# Tuning a minibinder against a TlpA family reductase

The target is a TlpA family protein disulfide reductase from Myxococcia, a relative of thioredoxin. The sequence used here may represent a single domain.

Target sequence: MRSTVRSRGSRGALAGLALLVFSLSAQADVTPGSSLPAAAFHTLRGGTITTAELRGKPAVIAFWATWCSTCKAELEHLRQLHARHRADRLRILAVSVDEEREALDAYLAEHPLPFTVCHDPERTAANRFAGDEDLPLTIVADPDGLVRYVGREFNDSTRPALDAAVQALLAPPPAPPAP

The starting design is a 65-residue minibinder: QQPPDYDDDFFLPTDEDIERQGPANLRGVLRHFQRRLARHPDPNSPEAQAYREVIARVRRRLAQQ

Backbone model:
């Protein structure tokens, strides 16, 4: 009686379909150190701003909704940052994922924002940054489009990190070490 | 007594905020507060109880859709 066979026939069966699926779903959430993904944001007046057009100065991209209380608290804080730094030194985009434009318009009629508001009702832009639909999602990028901060919460413990990321990008960079 | 700080985690959606939302927004609210509740270090705190109340309201709204 012989049962000595150890079959090793699984080596060539790296699931090629599984690799394709991983490649298609390898659009990972943005992280500090990654580049801004290519995305287009639709402004309330019918214009479009792309992530490529954000280059040249520091940018804050804040994904929010009228139902997201933490997001709205963060937008109030971003209003104060906007007033402190002016639009010519810092870009702020508030990108709403509300499904209905009417809800967004009603909110803004009572709470106007001094920076650009975009509407992403199908999450076409938001999904380029994160796939989990969680809010808030706040990205701080440098003038080269490199992500320097990703915010998933806004409270007393996280607010200083957001502020530090913005302030670091508005200060002169330190000189690099000489070769 | 001091009023709650605007920057605290006590800033919850109003009943009106929830009532105005469509189903996709309501599912977003639900996931948001379920995640916060699951991560809360004290499930018996007033904050955790407030999150459960928001979740229950959103579930009722979704059931009405």
């Amino acid at each position: 009686m012989r049962s000595t066979v150890r079959s090793r026939g699984s080596r060539g069966a790296l699931a090629g379909l599984a690799l394709l699926v991983f490649s298609l779903s390898a659009q990972a959430d943005v992280t500090p150190g990654s580049s801004l993904p290519a995305a287009a944001f639709h402004t309330l007046r019918g214009g479009t701003i792309t992530t490529a057009e954000l280059r040249g100065k520091p940018a804050v991209i804040a994904f929010w909704a009228t139902w997201c209380s933490t997001c709205k608290a963060e937008l109030e804080h971003l209003r104060q940052l906007h007033a402190r730094h002016r639009a010519d030194r810092l870009r702020i985009l508030a990108v709403s994922v509300d499904e209905e434009r009417e809800a967004l318009d009603a909110y803004l009629a009572e709470h106007p924002l001094p920076f650009t508001v975009c509407h992403d009702p199908e999450r076409t832009a938001a999904n380029r940054f994160a796939g989990d639909e969680d809010l808030p999602l706040t990205i701080v990028a440098d003038p080269d489009g490199l992500v320097r901060y990703v915010g998933r919460e806004f409270n007393d413990s996280t607010r200083p990190a957001l502020d530090a990321a913005v302030q670091a990008l508005l200060a002169p960079p330190p000189a690099p070490p000489a070769p | 007594q001091q009023p709650p700080d605007y920057d605290d985690d006590f800033f919850l959606p109003t009943d009106e905020d929830i009532e105005r939302q469509g189903p996709a927004n309501l599912r977003g609210v639900l996931r948001h507060f379920q995640r916060r509740l699951a991560r809360h270090p004290d499930p018996n705190s007033p904050e955790a109880q407030a999150y459960r109340e928001v979740i229950a309201r959103v579930r009722r709204r979704l059931a009405q859709q």

The site on the target includes the stretch from T66 to K72, with the large aromatic W67, and acidic loops at D98–E100 and D132–D134. Every structure and binding outcome here comes from computation, not experiment. Each candidate is built on the best design so far, the current lead, and compared with it.

## 1. D9→F/R35→V

This pair is predicted to impair binding. Binder D9, in a loop, only grazes target N155, while R35 on helix 2 lies against target D134 and forms a salt bridge with it. Valine cannot supply that charge, which may matter, but the candidate has no reliable docked structure and the two mutations cannot be separated. The starting design remains the lead.

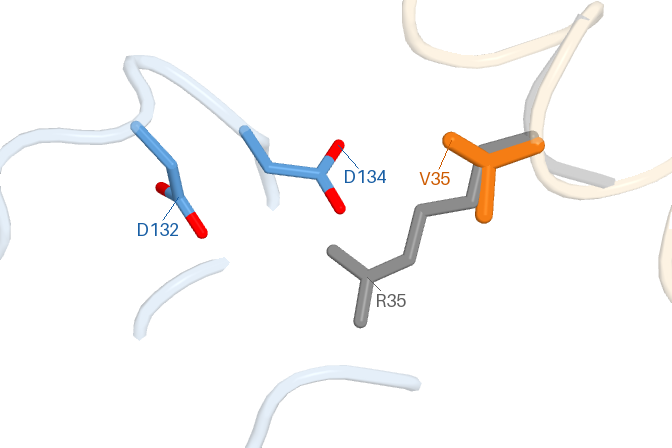
R35→V overlaid near target D132 and D134, with the old side chain in gray, the new one in orange and target residues in blue. Only one of the repeated predictions is pictured each time, with dashes for its possible hydrogen bonds; the text goes by what most predictions agree on, which may be fewer bonds.

## 2. D8→H/Q21→V

The calculation disfavors this candidate. Binder D8 sits near the like charge of target D156, and Q21, in the loop before helix 2, rests on target W67. Histidine should ease the repulsion, while valine shortens the reach toward W67. With no dependable placement of the binder, the cost cannot be assigned to either.

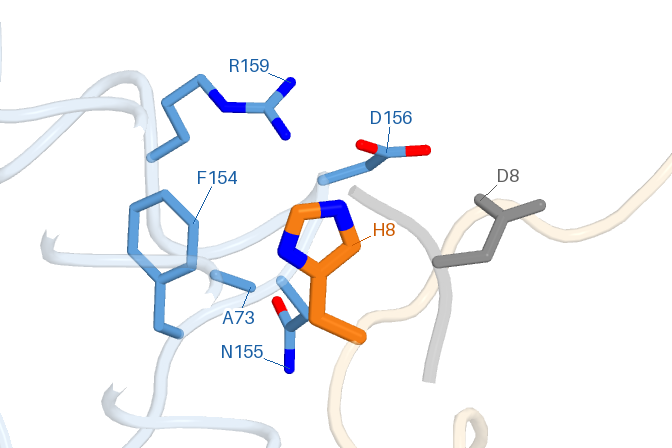
D8→H beside target N155, D156 and R159.

## 3. V29→I/H32→F

Binding is predicted to improve. Both positions are on helix 2 and already touch target W67, and isoleucine keeps that contact with a little more bulk. H32 packs against W67 and L135 and hydrogen-bonds to the L135 backbone. Phenylalanine gives up the bond but keeps the packing and extends it to target D134. Elsewhere, binder D17 gains contact with W67, and N25 with target D98.

Fuller nonpolar cover of the tryptophan plausibly outweighs the lost bond, though neither mutation can claim the gain alone. Both go into the new lead.

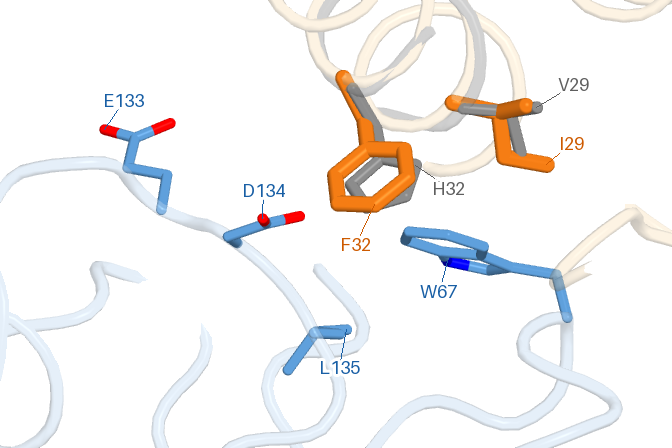
V29→I and H32→F overlaid with target W67, D134 and L135.

## 4. Q21→E/F32→L

The calculation strongly disfavors this pair, and yields no trustworthy complex. In the current lead, binder Q21 only brushes target T66, W67, E100 and A103, while F32 lies against W67, D134 and L135. Glutamate brings a negative charge near E100, and leucine removes a broad, flat ring. Either or both could be responsible.

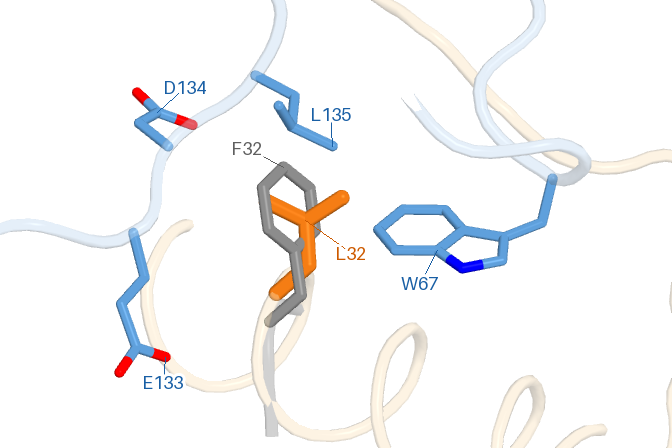
F32→L overlaid near target W67, D134 and L135.

## 5. D8→T

This mutation is favored by the calculation and joins the lead. By now binder D8 has no consistent partner, and threonine makes only glancing contact with target T70 and N155. Such light contacts explain little, although shedding a negative charge near an acidic surface may help.

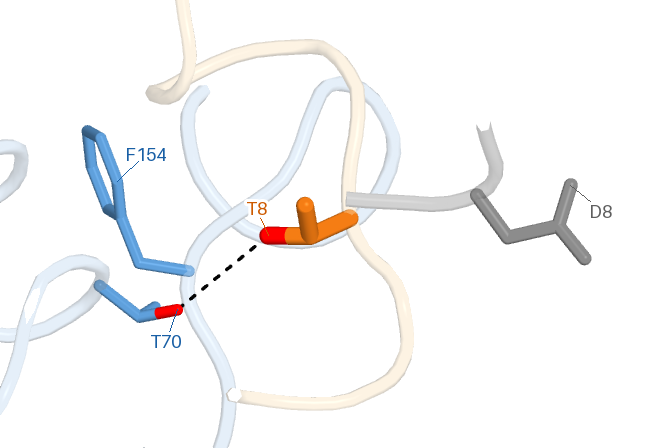
D8→T near target T70 and F154.

## 6. G28→Q

Predicted binding improves greatly. Glycine, with no side chain, leaves this position on helix 2 scarcely touching target E99. Glutamine packs against W67 and E99, and hydrogen-bonds to W67 and to the backbone of V97 and E99.

Its amide can both donate and accept hydrogen bonds, which seems well suited to bridging the tryptophan and the neighboring loop. Binder N25 loses a bond from its own backbone to target E100, apparently a small price. Q28 is carried forward.

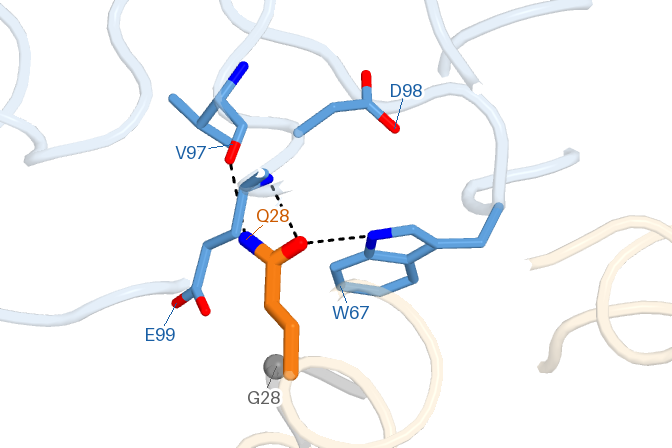
G28→Q among target W67, V97, D98 and E99.

## 7. R20→Q

Predicted binding is essentially unchanged. Binder R20 on helix 1 forms a salt bridge with target E110, whereas glutamine finds no lasting partner. The bridge seems to contribute little, as is common for charge pairs exposed to water. The lead keeps R20.

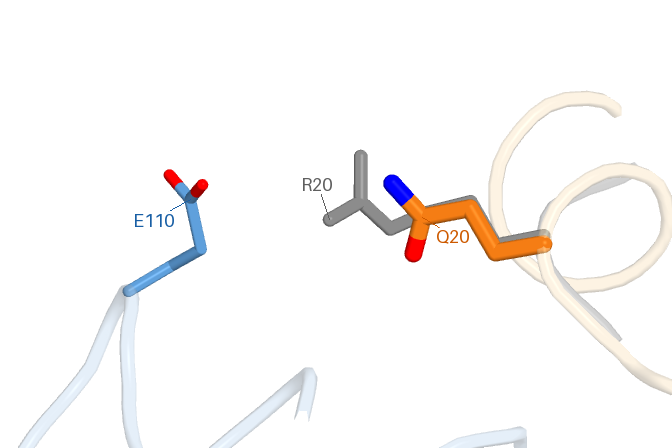
R20→Q opposite target E110.

## 8. Q21→M

Methionine here is predicted to impair binding. In the current lead, binder Q21 hydrogen-bonds to target T66 and rests on W67. Methionine touches both but loses the bond. Binder F11 and N25 also slip off W67, although N25 regains its backbone bond to E100. Similar length is apparently not enough, and the polar tip of glutamine may help seat this loop. Q21 stays.

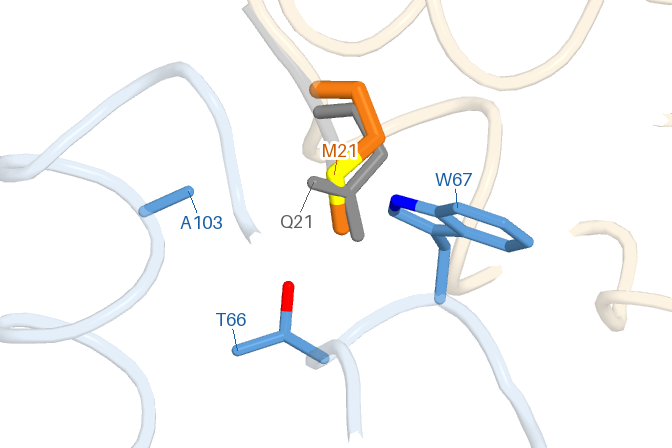
Q21→M beside target T66, W67 and A103.

## 9. F11→Q

The calculation is roughly neutral on this mutation. Binder F11, in the loop before helix 1, covers target W67, C68 and S69. Glutamine retains only the S69 contact and adds a hydrogen bond from its backbone to T70. Binder D17 and N25 lose their packing on W67, while the N25 backbone bonds to E100. The new polar contacts may offset the lost packing, and the lead keeps F11.

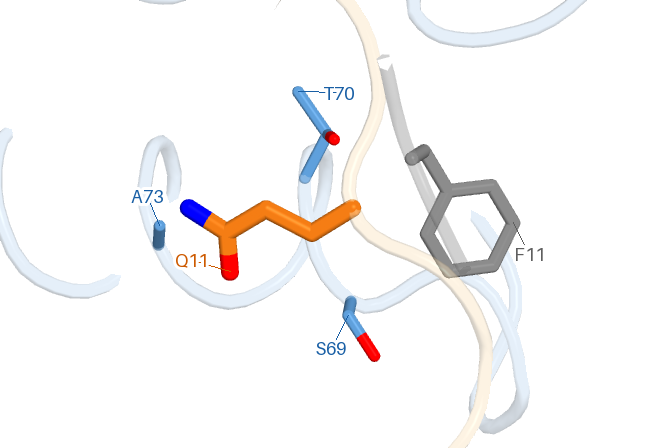
F11→Q overlaid with target S69, T70 and A73.

## 10. F32→E

This candidate is heavily disfavored by the calculation, with no credible docking arrangement. Binder F32 lies against target W67 and D134. Glutamate both removes the ring and puts a negative charge beside an aspartate. Histidine and phenylalanine each pack here, so the position probably suits a ring with no negative charge.

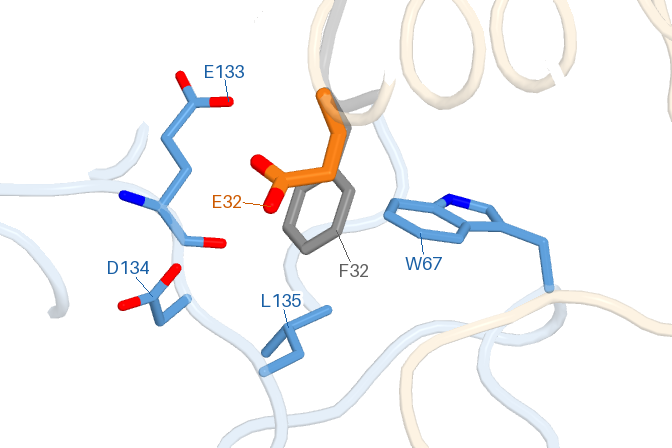
F32→E overlaid near target W67, E133, D134 and L135.

## 11. T14→Y

Tyrosine makes no real difference to predicted binding. Binder T14, a loop residue, has no regular contact with the target, and the larger ring reaches target S69. Touching a small polar side chain may bury too little surface to matter. The mutation is not kept.

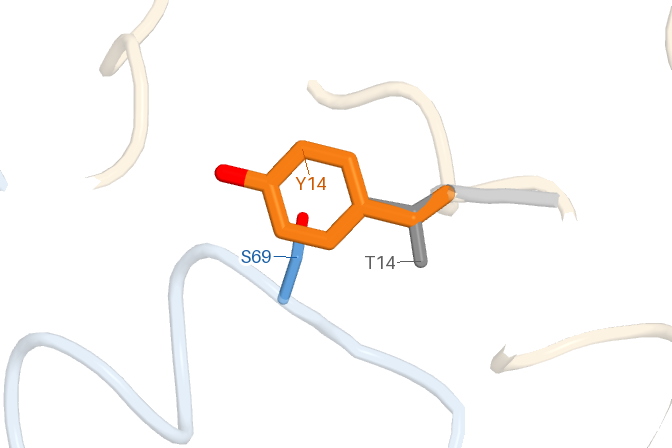
T14→Y next to target S69.

## 12. R31→N/R36→I

Together these are predicted to impair binding severely. On helix 2 of the current lead, R31 forms a salt bridge with target E99, while R36 forms one with D134 and hydrogen-bonds to the L135 backbone. Neither replacement holds on to the target.

Binder R35 picks up D134 and D17 bonds to target S69, but F11 loses W67 and C68, and D17 also leaves W67. Long, positive side chains probably help anchor the helix to the acidic loops, though the share of each arginine is unknown. Both are retained.

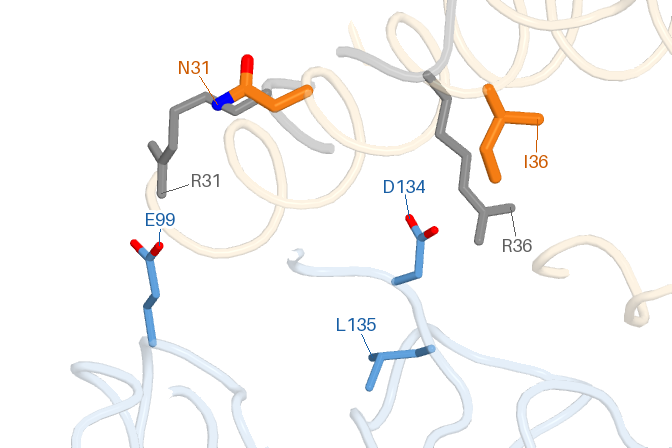
R31→N and R36→I with target E99, D134 and L135.

## 13. Q21→I/Q28→T

The calculation comes down strongly against this pair. Binder Q21 bonds to target T66, Q28 bonds to W67 and the backbone of V97 and E99, and both pack on W67. Isoleucine has no polar group, and threonine is probably too short to span the gap that Q28 fills. No convincing complex emerges to show which loss matters more.

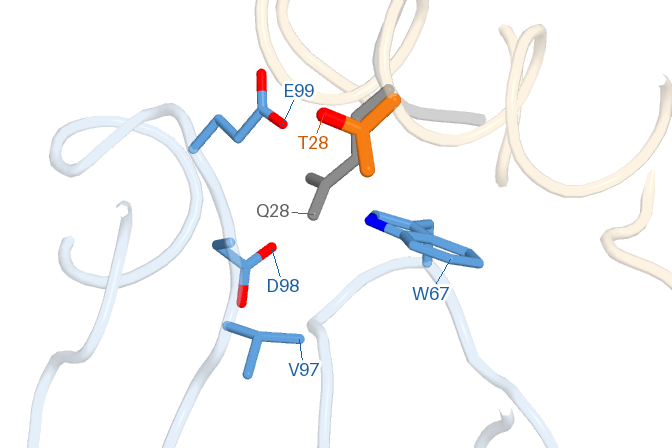
Q28→T overlaid near target W67, V97, D98 and E99.

## 14. Y6→E/N25→K

Predicted binding falls sharply, and the binder's placement becomes uncertain. Its loop residue Y6 has no persistent target contact in the current lead. N25 on helix 2, however, packs against target W67 and E100 and hydrogen-bonds to D98 and the backbone of E99 and E100. Lysine is unlikely to reproduce that compact network, making it the likelier cause, although the added charge at position 6 may contribute.

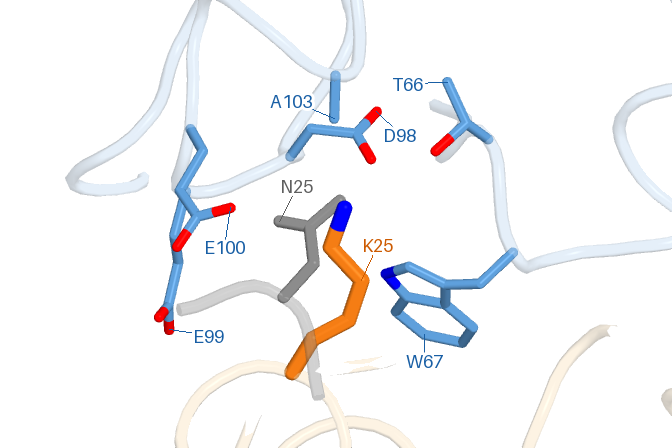
N25→K near target W67, D98, E99 and E100.

## 15. N25→R

Arginine is strongly disfavored by the calculation, which finds no reliable way to seat the binder. A positive charge might seem a natural partner for target D98, E99 and E100. But asparagine fits closely between that loop and W67, bonding to the backbone as well as to D98. The results with lysine and arginine both suggest that size and hydrogen-bond geometry matter more here than opposite charge. N25 stays.

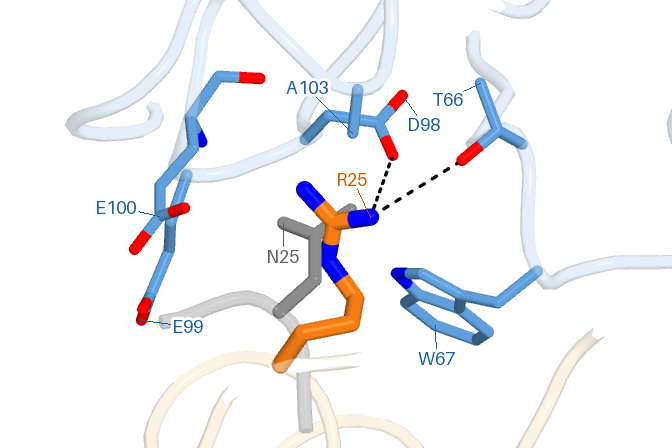
N25→R near target T66, W67 and the D98–E100 loop.

## The final design

The best design is candidate 6, which carries D8→T/G28→Q/V29→I/H32→F. It is predicted to bind far better than the starting design, and its interface is modelled with confidence.

Final sequence: QQPPDYDTDFFLPTDEDIERQGPANLRQILRFFQRRLARHPDPNSPEAQAYREVIARVRRRLAQQ

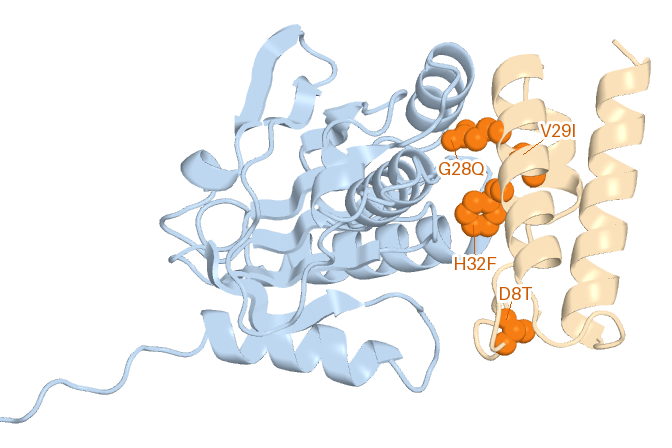
The final complex, with the target in pale blue, the binder in pale orange and the mutated side chains as orange spheres.

## What this target wants

The predictions favor a binder that surrounds target W67 and bonds to the loops beside it. Neutral amides suit binder positions 21, 25 and 28: glutamine to reach target T66, a compact asparagine against D98–E100, and another glutamine linking W67 to the backbone of V97 and E99. Nonpolar packing completes the cover, with isoleucine at 29 and phenylalanine at 32 favored as a pair.

Arginines along helix 2 match the target's acidic loops, with R31 meeting E99, and R36 and R39 meeting D134. Threonine is preferred to aspartate at binder position 8, while positions 11, 14 and 20 tolerate the substitutions tried.

The calculations argue against long, positive side chains at 25, a negative charge at 32, a nonpolar replacement at 21, an empty glycine position at 28, and removing the arginines at 31 and 36 together.